# Reading a nanobody interface on a Fretibacterium toxin

Target, the cytotoxic translational repressor of a Fretibacterium toxin-antitoxin system: MMWTVTVMPTAEKQLARIPNPDKGRILAAIVALEDGIEGRDVRPLAGGRDYRLRVGKWRVLMDVDDENLAIYINRVGPRGDVYK

Starting nanobody (VHH): QVQLQESGGGLVQPGGSLRLSCAASGRTGSLKYMGWFRQAPGKGREFVASIKWSSGSTDYTDSVKGRFTISRDNAKNTMYLQMNNLKPEDTATYYCARSLVRLLLIDDPDEVHWGQGTQVTVSS

This is the structural model for those sequences.
């Protein structure tokens, strides 16, 4: 089943500031979510329906909408910063 | 995965025209951003033009403004680059690209999906 992945404006700005090769690795991992989250390093966040994807030292916060097969990438950052 | 196939390159004299095509297949829903990069021998890949798939909004590098036009056909999942008034400095391999983010934000070829490339040679 094919998922629609949308990188939201905040996450896009955060990605633009990340130096390569990490930026490229993160983008590749986000593109791979178009095939779904199964088999990926994805965990639910405590107290919500949001999820995080781990890419090395980086975290990708996302909203997973199973009903519409849509994933929204809300934030990208290092572990300590991405949650707030 | 999306698969990208470029076509339409060739040999042309200065002042001539070519139209490049990029057909997207496989995962073609929500293409987001598509565009063209080019690479001359011994140089890095450089941004040429992009189109936001949903709106048709376009961006161009300065050296091609007024000469190149990017467009798309949603029904065919195909993007085009009309290249007019071609100059020797336009000689390069042209690559079709797809990204979930604006292509102007791409610094490195490893950040996007690429086609195999099509050669454009502008020589007398």

The site spans the target's T4–V7 strand, nearby M2 and W3, helical residues from E12 to E34, and the loop residue N20. Numbering is sequential along each chain, not by an antibody scheme. All structures, and all verdicts on binding, are computed rather than measured.

Mutations are always in the nanobody. Each variant is compared with the current lead, initially the starting sequence.

## The strand and the N20 loop

Is the K32Q/P109E variant a tighter or a looser binder than the current lead?

Prediction: Looser. In CDR1, K32 hydrogen-bonds to the target's T6, while P109 in CDR3 makes no lasting contact. Glutamine is shorter and uncharged, and losing proline may loosen the loop. The variant cannot be placed reliably, so either could matter.

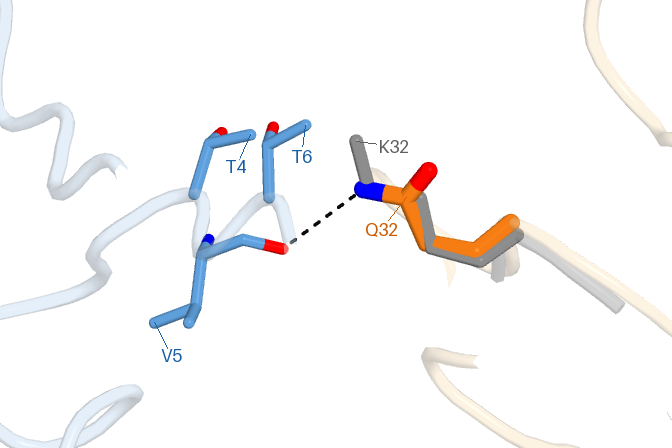
K32Q beside the target's T4, V5 and T6, with the old side chain gray, the new one orange and target residues blue. The close-ups each come from a single predicted structure, whose polar contacts are dashed; only those that persist from model to model count as bonds in the text.

Should I expect L105V with D108Y to leave binding intact, or change it?

Prediction: Change it, for the worse. In CDR3, L105 rests against the target's E12 and A16, its backbone hydrogen-bonding to K23. D108 only grazes the target's N20. Valine may lack leucine's reach, or tyrosine may crowd the loop, but the variant's pose is uncertain.

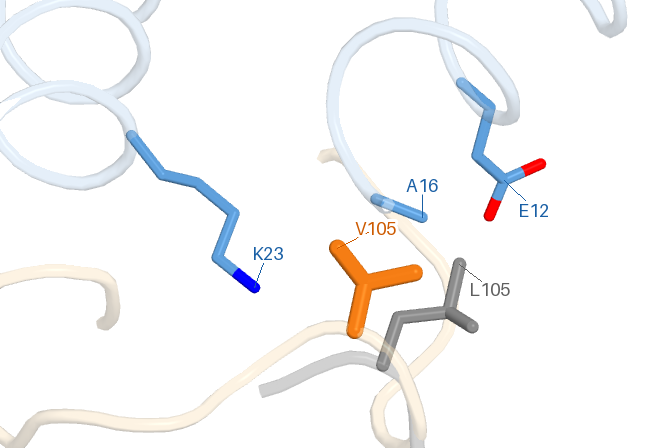
L105V with the target's E12, A16 and K23.

Up, down or flat: how does K32Q/L105G affect binding?

Prediction: Down. Glycine removes the side chain that lies against the target's E12 and A16, and glutamine replaces the lysine bonded to T6. No dependable pose emerges to separate their effects.

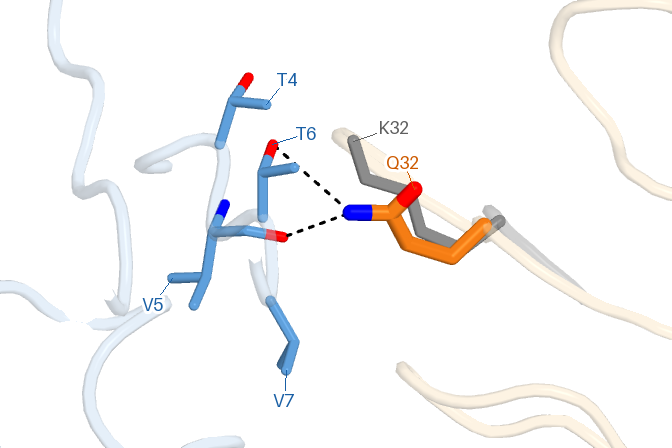
K32Q beside the target's T4 through V7.

Is G29S with D108G positive, negative or null for affinity?

Prediction: Strongly positive, most likely, and this becomes the current lead. In CDR1, S29 brushes the target's M2, where glycine had no steady contact. G108 grazes the target's N20 much as aspartate did, but the nanobody's D107 gains a hydrogen bond to N20. Glycine's flexibility may let its neighbour settle, though neither mutation is tested alone.

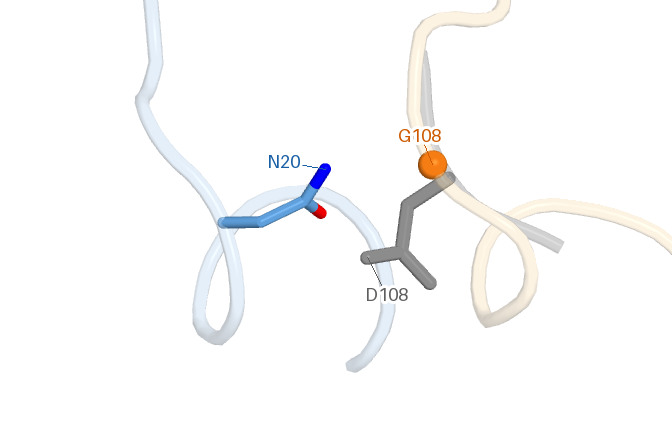
D108G near the target's N20.

## The strand and the hydrophobic patch

Would K32Q/V112I bind less well than the current lead?

Prediction: Yes, much less well. V112 in CDR3 has no steady contact to lose, so suspicion falls on K32 and its bond to the target's T6. Without a reliable pose, that remains an inference.

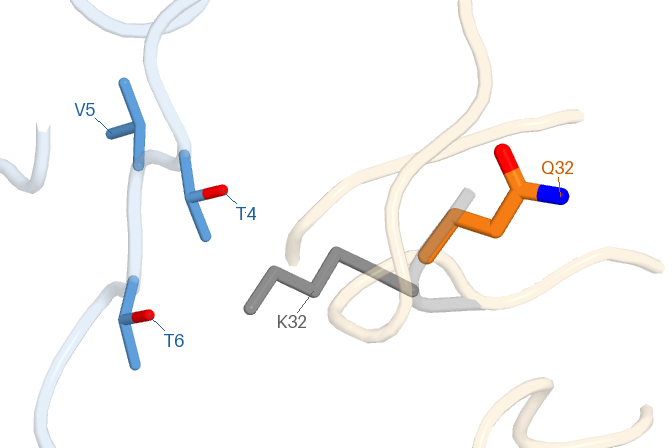
K32Q near the target's T4, V5 and T6, with the variant laid onto the earlier pose.

Does K32I/E111M make a tighter or a looser binder?

Prediction: Far looser. Isoleucine's side chain cannot hydrogen-bond, and the link to the target's T6 disappears. In CDR3, E111 has a hydrogen bond to the target's N20 and a salt bridge to K23; methionine offers only nonpolar contact with K23, G24 and L27. The nanobody's L100 also loses the target's I30. The new packing apparently cannot offset these combined losses.

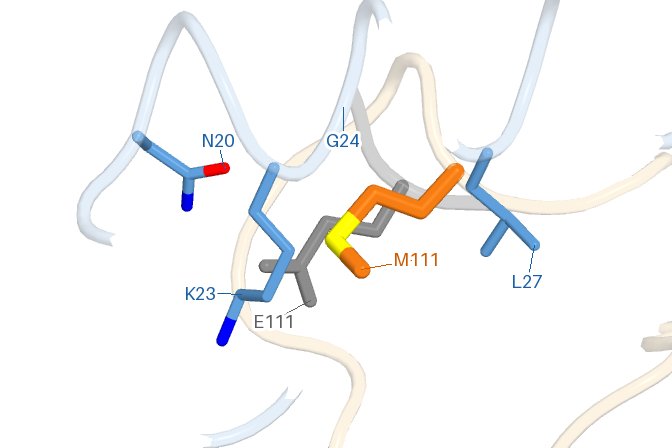
E111M among the target's N20, K23, G24 and L27.

Should R27A with V101R preserve binding, or change it?

Prediction: Change it, much for the worse. R27 in CDR1 lies against the target's M2 and E34, beyond alanine's likely reach. V101 in CDR3 nestles against the target's V7, E12 and L27, a largely nonpolar spot that may reject a long, charged arginine. The model finds no convincing placement.

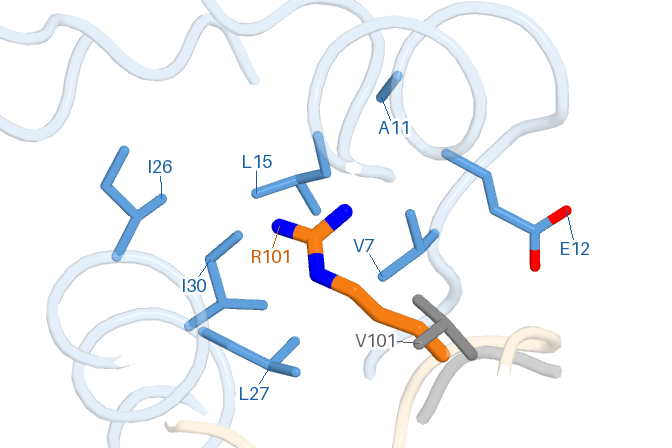
V101R near the target's V7, E12, L15 and L27, with the variant laid onto the earlier pose.

Does binding go up, go down or stay flat with K32Q/I106L?

Prediction: Sharply down. Q32 fails to hold the target's T6, and L106 in CDR3 loses isoleucine's faint touch on K23. Elsewhere, the nanobody's R102 loses its packing against the target's E12, D107 its bond to N20, and E111 its salt bridge to K23. The disturbance extends well beyond the mutated positions.

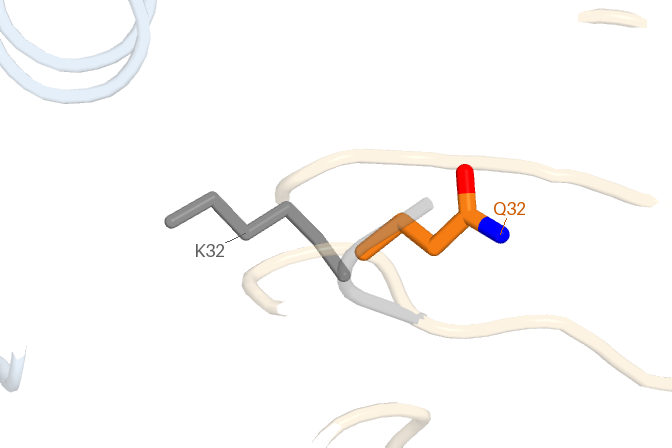
K32Q, with the old binder laid onto the new pose and no target residue close enough to draw.

How does R98E/L100I rate for affinity: positive, negative or null?

Prediction: Strongly negative, most likely. In CDR3, R98 forms a salt bridge with the target's E34, so glutamate would bring like charges together. L100 fits against the target's V5, I30 and V31, where isoleucine's different branching may sit poorly. Both explanations are tentative, as the pose is unresolved.

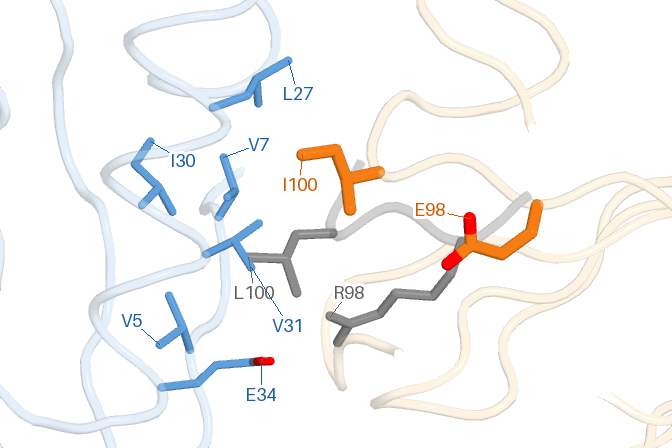
L100I and R98E with the target's V5, I30, V31 and E34.

## The charged and polar rim

Would R102Y/G108I bind less well than the current lead?

Prediction: Yes, by a wide margin. In CDR3, Y102 keeps the backbone hydrogen bond to the target's E12 but loses arginine's salt bridge and packing. I108 presses against the target's N20, while the nanobody's E111 gives up N20 and K23 and meets G24. Lost charge pairing and bulk at 108 are both plausible causes.

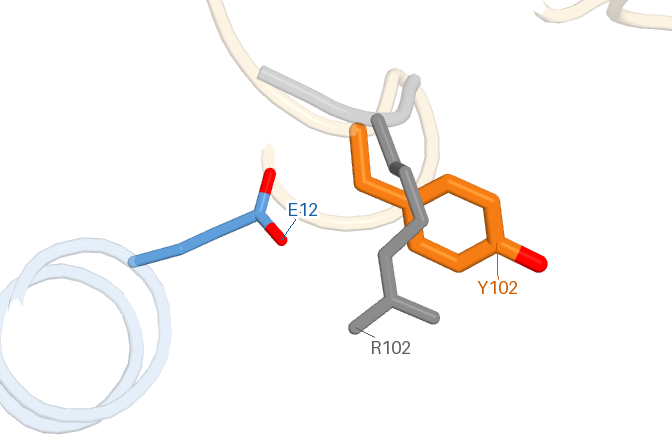
R102Y beside the target's E12.

Is R27M/R102Y tighter or looser?

Prediction: Much looser. Both arginines face target glutamates, R27 at E34 and R102 at E12. The replacements keep bulk but lack positive charge, which this acidic surface may need. No trustworthy pose is available to check.

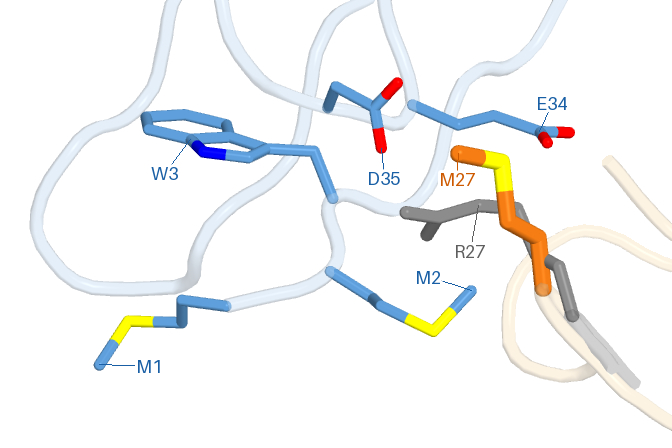
R27M near the target's M2, W3, E34 and D35.

Should I expect K32R with D107N to leave binding intact, or change it?

Prediction: Change it, greatly for the worse. R32 keeps the charge but merely skims the target's V5 and T6, without lysine's hydrogen bond. N107 retains neither aspartate's salt bridge to the target's K23 nor its bond to N20. Even conservative substitutions can undo polar contacts.

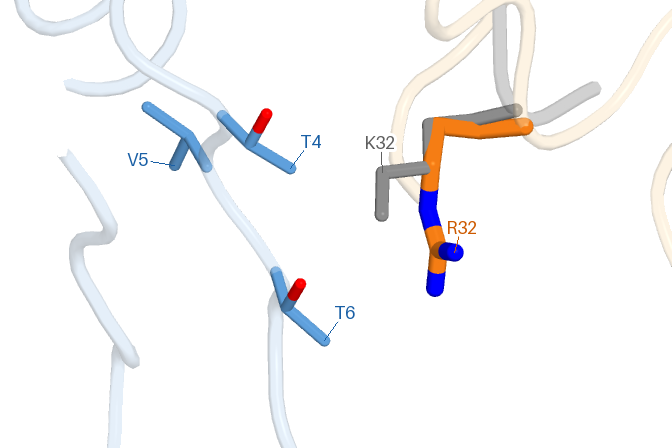
K32R beside the target's T4, V5 and T6.

Up, down or flat: what does I106L/E111I do to binding?

Prediction: Sharply up, making this the current lead, with S29 and G108 retained. L106 now lies against the target's L27, while I111 abandons glutamate's contacts with N20, K23 and L27.

CDR3 appears to rearrange. Its D110 pairs with the target's K23 as D107 loses that salt bridge, V112 meets the target's A28, and V101 leaves L27. The gain may come from new hydrophobic packing with K23 still paired. I106L also appears in a losing variant with K32Q, so context seems to matter.

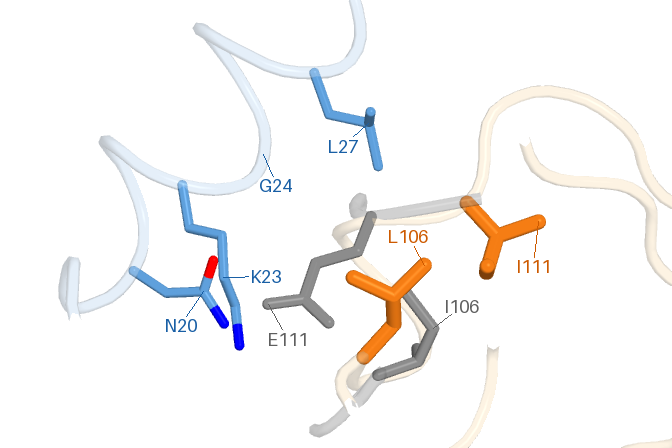
E111I and I106L with the target's N20, K23, G24 and L27.

## The helical face around E12 and L27

Is S30Y with V101P positive, negative or null for affinity?

Prediction: Strongly negative, most likely. In CDR1, S30 only grazes the target's T4 and E34, whereas tyrosine leans on T4 and hydrogen-bonds to T6. P101 keeps valine's contacts with the target's V7 and E12 and adds L27, which the nanobody's D110 also reaches. However, K32 loses the target's T6 and L105 loses A16. Tyrosine may displace the lysine, and proline may strain CDR3.

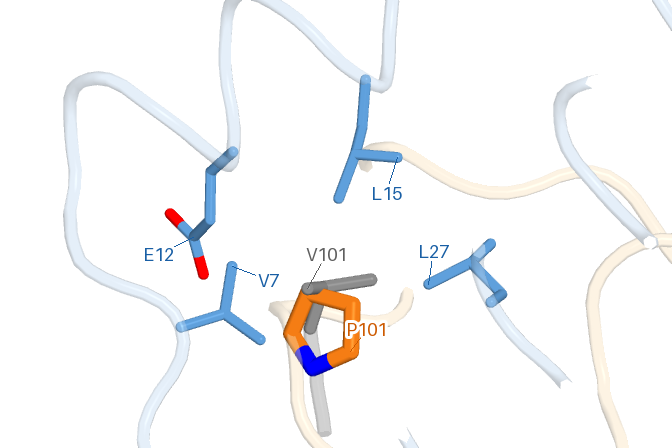
V101P among the target's V7, E12, L15 and L27.

Would S30R/V101N bind less well than the current lead?

Prediction: Yes, far less well. Arginine adds bulk and charge near the target's T4, and asparagine puts a polar amide where valine meets the target's V7. Either might fit badly, but the pose is too uncertain to tell.

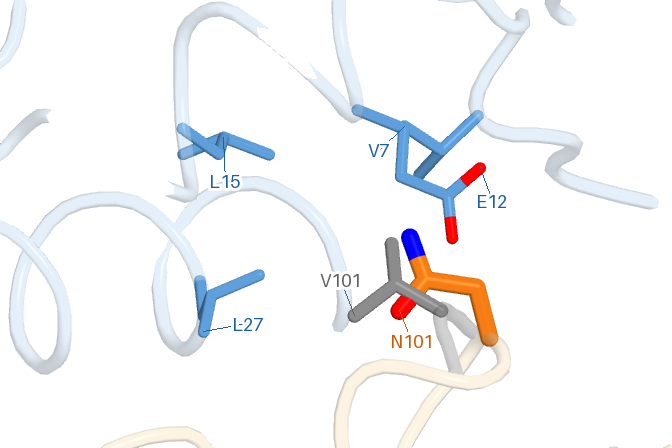
V101N with the target's V7, E12, L15 and L27.

Is L105W/V112I a tighter or a looser binder?

Prediction: Looser. W105 only brushes the target's E12 and K23, losing leucine's fit against A16 and the backbone bond to K23. I112 keeps valine's contacts with the target's A28 and V31, while the nanobody's V101 replaces L106 against L27. Tryptophan may be too large for this spot.

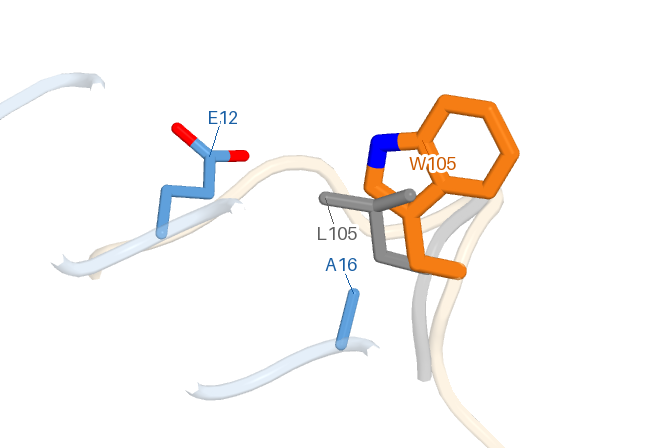
L105W beside the target's E12 and A16.

## The whole interface

The best design carries G29S, I106L, D108G and E111I, and is predicted to bind far better than the start.

Final sequence: QVQLQESGGGLVQPGGSLRLSCAASGRTSSLKYMGWFRQAPGKGREFVASIKWSSGSTDYTDSVKGRFTISRDNAKNTMYLQMNNLKPEDTATYYCARSLVRLLLLDGPDIVHWGQGTQVTVSS

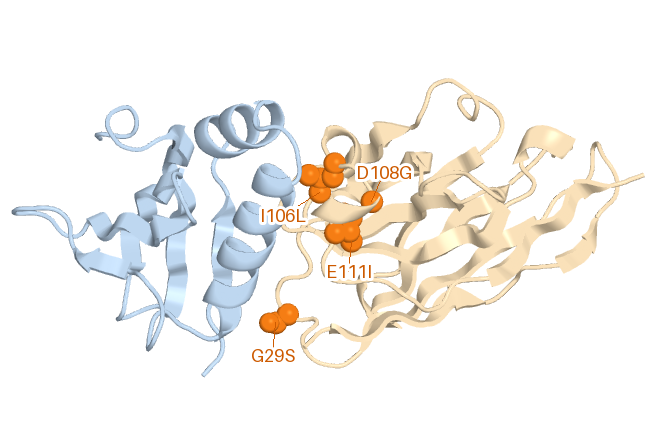
The final complex, with the target pale blue, the nanobody pale orange and side chains that differ from the start as orange spheres.

Because mutations come in pairs, preferences at single positions are inferences. The predictions favor medium-sized aliphatic side chains across the middle of the site: L100 against the target's V5, I30 and V31, V101 against V7, L105 against A16, L106 against L27, and V112 against A28 and V31.

Around these, they favor complementary polar groups. The nanobody's R27 and R98 pair with the target's E34, R102 with E12, and D110 with K23. K32 hydrogen-bonds to the target's T6, and D107 and D110 to N20. Small S29 and G108 suit the margins, and position 111 need not be acidic when D110 serves K23.

The predictions discourage replacing K32, even with arginine, or removing the positive charges facing the target's E12 and E34. They also argue against bulk at nanobody positions 30 and 108, polar residues or proline at 101, and anything much smaller or larger than leucine at 105.